The target is a bacterial plasmid stabilization protein.

Target sequence: MYSLKIHKEALKFIQSRSVSEKKIIKTKLNLLTENPFTHPRLDIKKMKGEEGVFRLRSGKIRIIYQVKESELLILVITAGFRGDIYKK

Starting nanobody, numbered sequentially along the chain: QVQLQESGGGLVQAGGSLRVSCAASGRYIDGDDMAWFRQAPGKEREFLAAMDIIGGPEYGDSVRGRFTISRDYAKNSVDLQLDGLRPEDTAVYYCAAGRSVKDLRRPDEYDYWGQGTQVTVSS

Predicted starting complex, target first:
């Protein structure tokens, strides 16, 4: 099982979602700690150009995370809506 | 597997303040639902405060407005600021951690517990 660390700005975005959206995101993050690479109930894609970086989709919300496999660590880097998440 | 250790307890006069801290080791607790409970002699364990991994804090009715739970992500800790302390706040204060906790107020939903820190409030 992986540990989970959430960057401040990603947490702020998630905390500002509705009660129902937060419950869904919490469930998906818990499932992510079981297998951060693939899961039947998760919409995961590997991010191009960055090693160990993935995207979890939850409706209109995208959560970008890095997997540090040697540390058994998932680092949530950012969360947002589609148009916002891909800005540099 | 996580180990929890409480600190910051002690003796304080009524009306005073203390900050108790729950340091975690073995994993980051960002992904755990975290709570504080207390138990006085002859009483059942009482829920004080909790933070799930993404939600705002919840507080027990007896401490709302006086106690403040917070996470210190840099120290991998969960702290409870105890303000306006009264003699009835005298108890052992326990930190607890769980995953996918459904009812943050229930002690039996938490898998990991610290040994506790004594808080004593004198008249």
């Amino acid at each position: 099982m992986y540990s989970l660390k959430i960057h401040k700005e990603a947490l702020k975005f998630i905390q500002s979602r509705s009660v129902s959206e937060k419950k869904i995101i919490k469930t998906k993050l818990n499932l992510l700690t079981e297998n951060p690479f693939t899961h039947p109930r998760l919409d995961i894609k590997k991010m191009k150009g960055e090693e160990g970086v993935f995207r979890l989709r939850s409706g209109k919300i995208r959560i970008i995370y890095q997997v540090k496999e040697s540390e058994l660590l998932i680092l949530v880097i950012t969360a947002g809506f589609r148009g916002d998440i891909y800005k540099k | 597997q996580v180990q929890l250790q409480e600190s910051g307890g002690g003796l304080v006069q009524a009306g005073g303040s203390l900050r108790v801290s729950c340091a975690a080791s073995g994993r980051y607790i960002d992904g755990d639902d975290m709570a504080w409970f207390r138990q006085a002699p002859g009483k059942e364990r009482e829920f004080l405060a909790a933070m799930d991994i993404i939600g705002g804090p919840e507080y027990g009715d007896s401490v709302r407005g006086r106690f403040t739970i917070s996470r210190d992500y840099a120290k991998n800790s969960v702290d409870l600021q105890l303000d306006g302390l009264r003699p009835e706040d005298t108890a052992v204060y326990y930190c607890a951690a769980g995953r996918s906790v459904k009812d943050l107020r229930r002690p039996d939903e938490y898998d990991y517990w610290g040994q506790g820190t004594q808080v004593t409030v004198s008249s």

All structures and outcomes here come from computed predictions rather than measurements, and real binding may differ.

We begin with Ile53→Phe/Ile54→Leu in the binder's CDR2, which comes out ahead of the start in the prediction and becomes the running best. Phe53 lies against the target's Lys26 and Leu29, as isoleucine did. Leu54 keeps the contacts with target Ile14, Lys22 and Lys26 and adds a backbone hydrogen bond to Gln15. Lysines have long hydrocarbon stems, so this helical surface plausibly welcomes hydrophobic side chains despite its charge. Either mutation could be responsible.

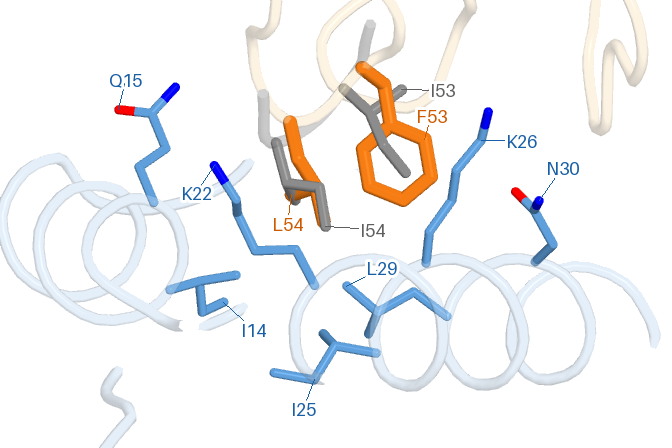
Ile53→Phe and Ile54→Leu near target Ile14, Gln15, Lys22, Lys26 and Leu29, with old side chains gray, new ones orange and target residues blue. Each close-up shows one of several predicted models, with close polar atoms joined by dashes; the text counts only contacts that most of the models share.

Next is Ser100→Ala/Arg105→Thr/Asp111→Ala, all in CDR3. This design comes out ahead and takes over as the running best. Ser100 donated or accepted a hydrogen bond with target Asn30, which alanine only grazes, and positions 105 and 111 have no lasting target contact before or after. The binder's Leu54 meanwhile trades target Lys22 for Ile25. These contacts do not readily explain the gain.

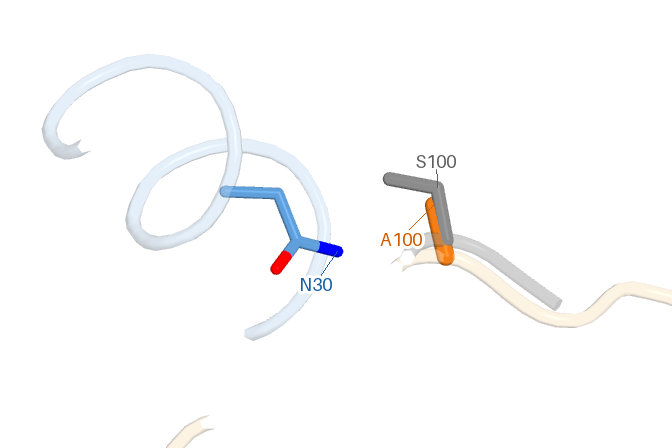
Ser100→Ala beside target Asn30.

Gly31→Ser, in CDR1, comes out behind in the prediction and is dropped. Glycine only brushes the target's Leu4 and Asn30. Serine rests against Leu4, but the binder's Arg27 loses its contact with target Ser3. The added side chain may nudge the loop out of place.

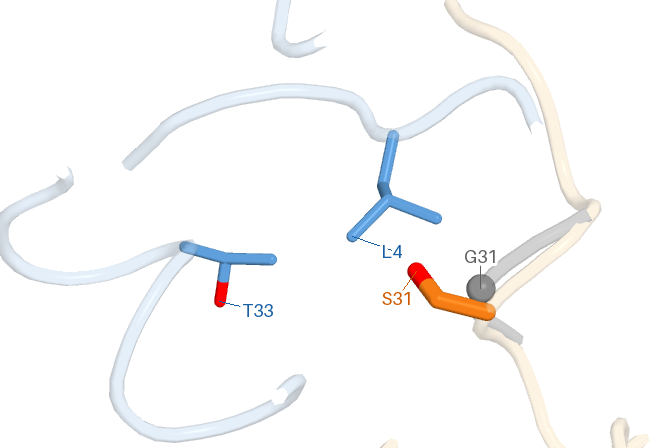
Gly31→Ser with target Leu4 and Thr33.

With Phe53→Trp/Val101→Trp, the design falls far behind the running best, and the model finds no reliable way to dock it. The binder's Phe53 was nestled among target Leu4, Ile6, Lys26 and Leu29, while Val101 in CDR3 just reached Lys26. Two bulky rings may be more than this region can hold, though we cannot blame either alone.

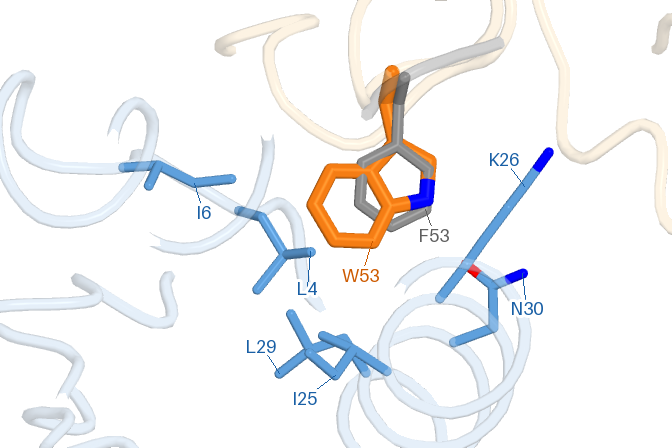
Phe53→Trp among target Leu4, Ile6, Lys26 and Leu29.

Ile29→Val/Lys102→Tyr, spanning CDR1 and CDR3, also comes out far behind, with no trustworthy placement on the target. Neither original residue makes a persistent target contact, so the contacts offer no explanation.

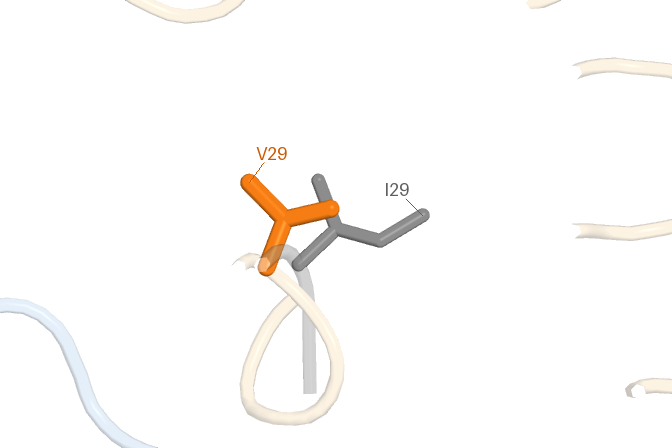
Ile29→Val, with no target residue near enough to draw.

For Asp30→Ser/Gly56→Val/Lys102→Tyr, one mutation in each loop, the prediction again puts the design far behind and leaves its binding mode unresolved. The binder's Asp30 formed a salt bridge with target Lys5 and a hydrogen bond to the backbone of Ile6, whereas Gly56 and Lys102 had no regular partners. Serine cannot supply that salt bridge, which may account for part of the loss.

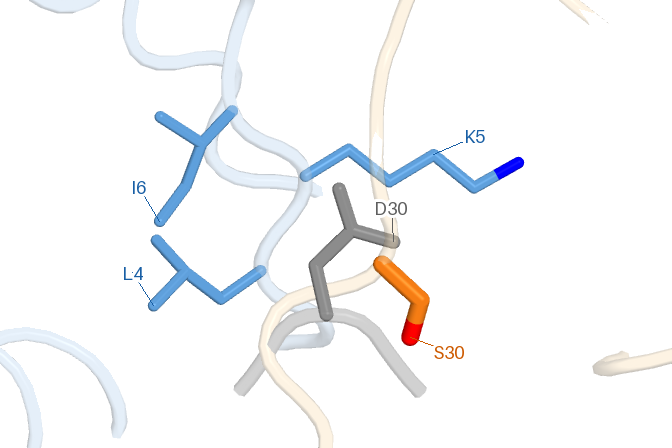
Asp30→Ser beside target Leu4, Lys5 and Ile6.

Now take Lys102→Tyr alone. It comes out behind, so lysine stays. Neither side chain holds on to the target, yet the binder's framework residue Tyr73 loses a backbone hydrogen bond to target Lys5. The cost seems indirect, perhaps through loop shape, and may have contributed to the two preceding results.

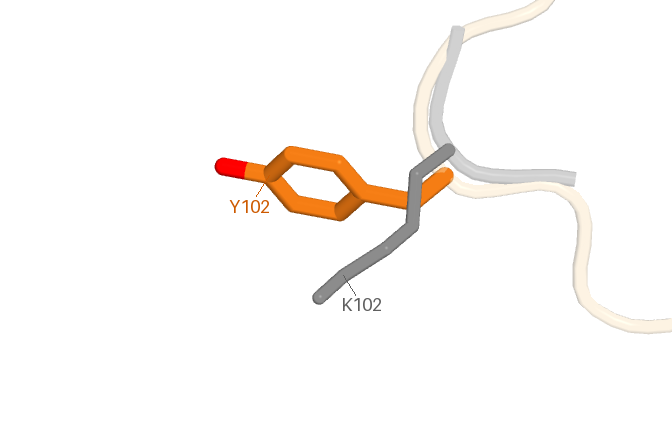
Lys102→Tyr, with no target residue close enough to show.

Gly31→Ser/Gly56→Val comes out about level with the running best, which stays unchanged. Ser31 hydrogen-bonds to the backbone of target Leu4, and Val56 in CDR2 reaches target Lys22, which glycine did not. Other contacts reshuffle: the binder's Tyr73 gains a hydrogen bond to target Gln15, while its Asp30 loses the one to Ile6. Since Ser31 alone was unfavorable, valine may be offsetting it.

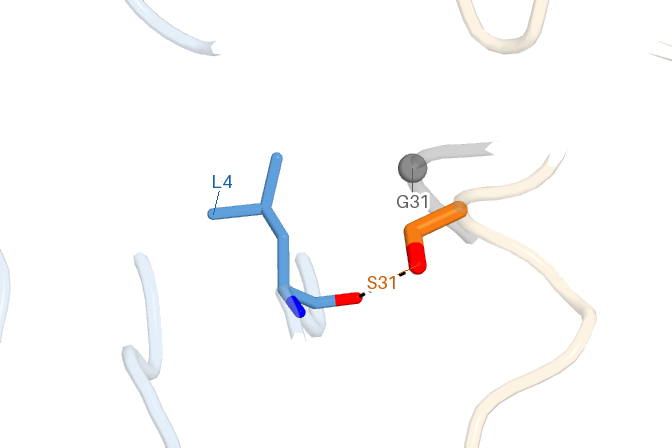
Gly31→Ser next to target Leu4.

Pairing Ile29→Val/Gly56→Val puts the design ahead in the prediction, and both mutations are carried forward. Position 29 still has no stable target contact. Val56 lies against target Lys22, the binder's Leu54 returns to that same lysine, and Tyr28 picks up target Ser3. Covering the lysine's stem is a plausible benefit, although Val56 is never tested alone.

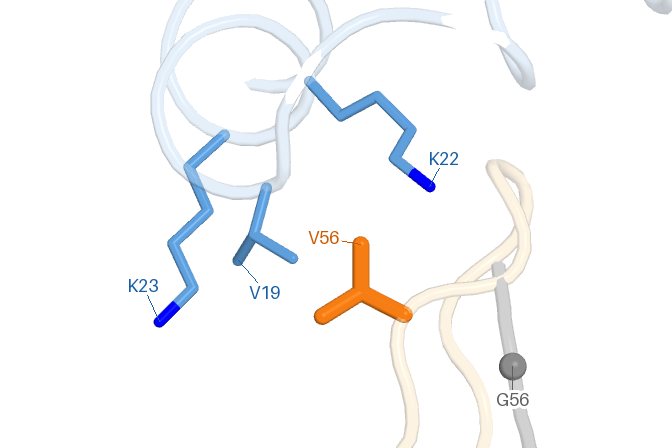
Gly56→Val near target Val19, Lys22 and Lys23.

Arg27→Lys/Tyr28→Val/Ala100→Ser comes out behind and is set aside. In CDR1, Arg27 hydrogen-bonded to the backbone of target Glu71, while Tyr28 lay across target Ser3, Lys5 and Leu73 and also hydrogen-bonded to Glu71. Neither replacement keeps these contacts, and Ser100 only skims target Asn30, where alanine had settled. Valine probably lacks the reach and flat surface that let tyrosine cover the target's strands.

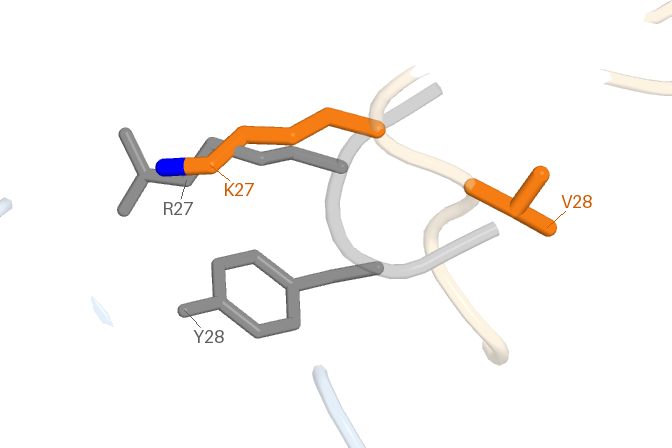
Arg27→Lys and Tyr28→Val, with the old binder laid onto the new pose and no target residue near enough to draw.

The next design, Asp30→Ser/Leu54→Ile/Val56→Asp, lands far behind in the prediction. Ser30 gives up the hydrogen bond to the backbone of target Ile6 and scarcely meets Lys5. Ile54 keeps target Ile14 and Lys22 but loses Ile25 and Lys26. Asp56 does form a salt bridge with target Lys22, but an exposed charge pair may be poor compensation for lost packing.

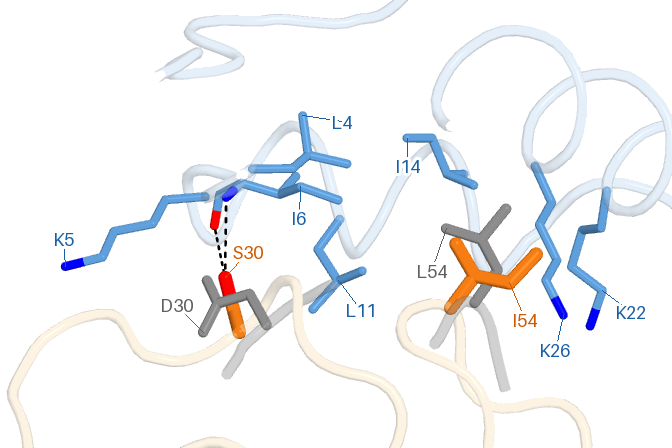
Asp30→Ser and Leu54→Ile with target Lys5, Ile6, Ile14, Lys22 and Lys26.

Arg27→His/Leu54→Tyr/Leu104→Met likewise comes out far behind, and the binder shifts on the target. Tyr54 leaves target Ile14, Lys22 and Ile25 for Ile6 and Leu29, keeping only Lys26. His27 loses the bond to target Glu71, and the binder's Tyr28 comes off the strands. Position 104 hardly reaches target Lys26 either way. The ring at 54 may not fit leucine's place, forcing the rearrangement.

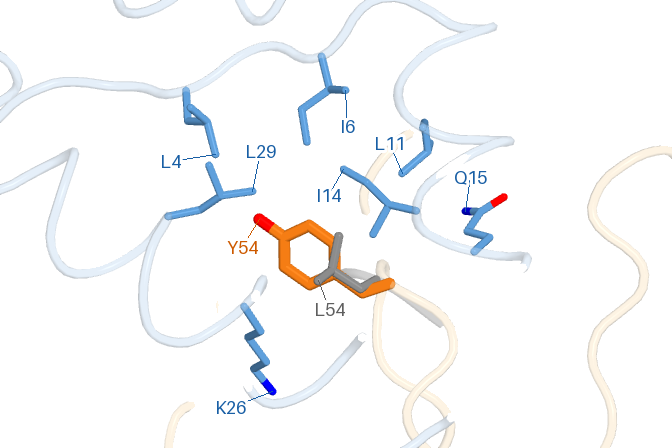
Leu54→Tyr among target Ile6, Ile14, Lys26 and Leu29.

Gly55→Ser/Leu104→Phe, in CDR2 and CDR3, leaves the design far behind the running best. Ser55 turns a glancing contact with target Gln15 into a hydrogen bond, and Phe104 is as marginal at target Lys26 as leucine was. The contacts do not explain the drop, though the loop may need glycine's backbone freedom.

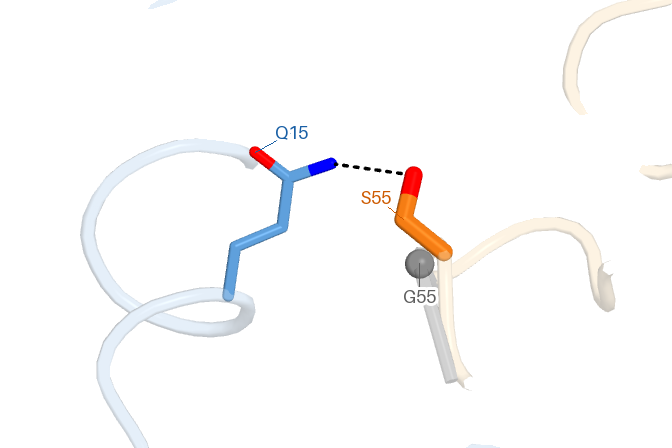
Gly55→Ser beside target Gln15.

With Asp30→Glu/Asp52→Ser/Phe53→Leu, the design comes out ahead and becomes the running best. Each new residue actually touches less. Glu30 only grazes target Lys5 and drops the bond to Ile6, Ser52 draws back from target Lys26, and Leu53 keeps target Leu4, Ile6 and Lys26 but releases Leu29. However, the binder's Leu54 takes up Leu29 in place of Lys22, and the backbone of its Val101 gains hydrogen bonds to target Lys26 and Asn30. Smaller CDR2 side chains may let CDR3 settle closer.

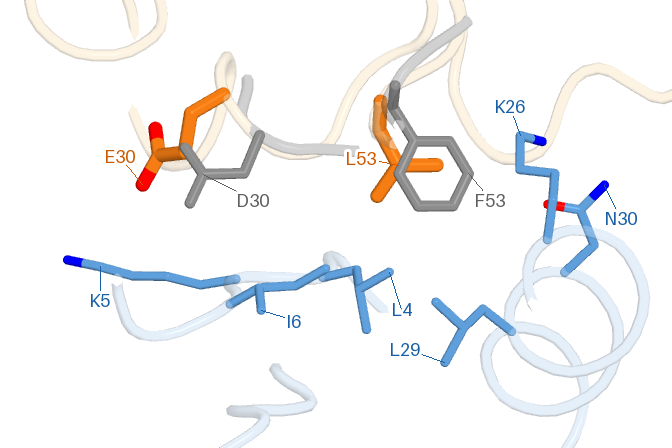
Asp30→Glu and Phe53→Leu with target Leu4, Lys5, Ile6, Lys26 and Leu29.

Leu54→Tyr/Ala100→Gln comes out far behind in the prediction, with no dependable docked structure. Leu54 was tucked against target Ile14, Ile25, Lys26 and Leu29, and Ala100 sat against target Asn30. Both replacements are larger and more polar. Tyr54 has now appeared in two large setbacks, which suggests a poor fit, though other mutations accompanied it both times.

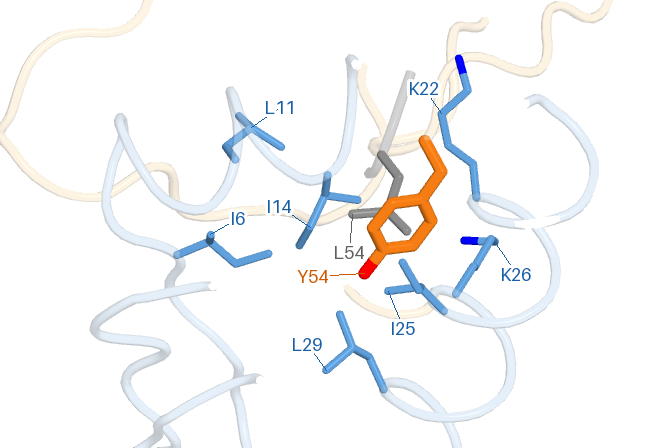
Leu54→Tyr amid target Ile14, Ile25, Lys26 and Leu29.

Ser52→Asp, which restores the original CDR2 residue, comes out ahead and is kept. Aspartate rests against target Lys26, where serine barely reached. The binder's Leu54 also gains a backbone hydrogen bond to target Gln15, while Tyr73 loses its bond there. A negative charge beside the lysine plausibly helps, and this reversal suggests that the earlier triple mutation gained despite Ser52.

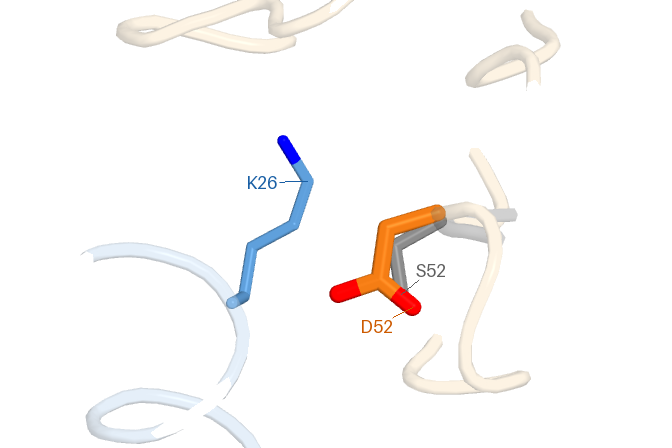
Ser52→Asp beside target Lys26.

That design is the best overall, far ahead of the start in the prediction and with a confidently modelled interface. It carries Ile29→Val/Asp30→Glu/Ile53→Leu/Ile54→Leu/Gly56→Val/Ser100→Ala/Arg105→Thr/Asp111→Ala.

Final sequence: QVQLQESGGGLVQAGGSLRVSCAASGRYVEGDDMAWFRQAPGKEREFLAAMDLLGVPEYGDSVRGRFTISRDYAKNSVDLQLDGLRPEDTAVYYCAAGRAVKDLTRPDEYAYWGQGTQVTVSS

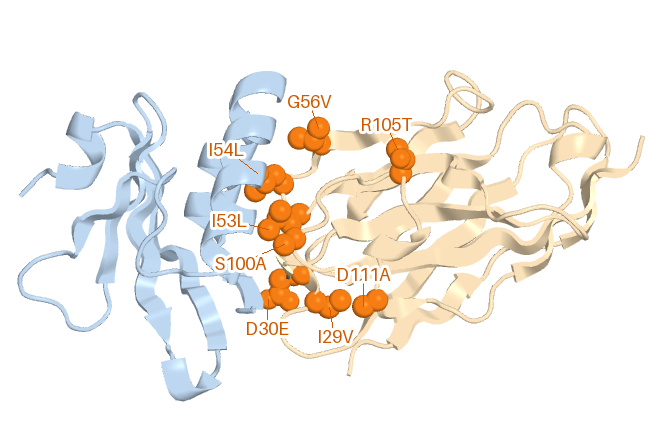
The whole final complex, with the target pale blue, the binder pale orange and side chains that differ from the start as orange spheres.

So what does this target want from a binder? On its helical face, the predictions favor medium-sized hydrophobic side chains in CDR2: leucine at 53 against target Lys26, leucine at 54 among Ile14, Lys22, Ile25 and Lys26, and valine at 56 over Lys22. They also favor acidic residues around that central Lys26, with the binder's Asp33 forming a salt bridge and Asp52 alongside.

In CDR1, the favored designs keep Arg27 for target Glu71 and the aromatic Tyr28 across target Ser3, Lys5 and Leu73, with an acidic residue at 30. In CDR3, Arg99 covers the target's first three residues, a small Ala100 meets Asn30, and the Val101 backbone bonds to Lys26 and Asn30. Framework Tyr73 rests on target Leu11.

The predictions disfavor serine at binder position 31 and tyrosine at 102, each tested alone. On evidence from combined mutations only, they also argue against tryptophans at 53 and 101, tyrosine at 54, a small side chain at 28, and serine at 30 or 55. An added hydrogen bond or salt bridge is not enough by itself, since several designs gain one and still come out behind.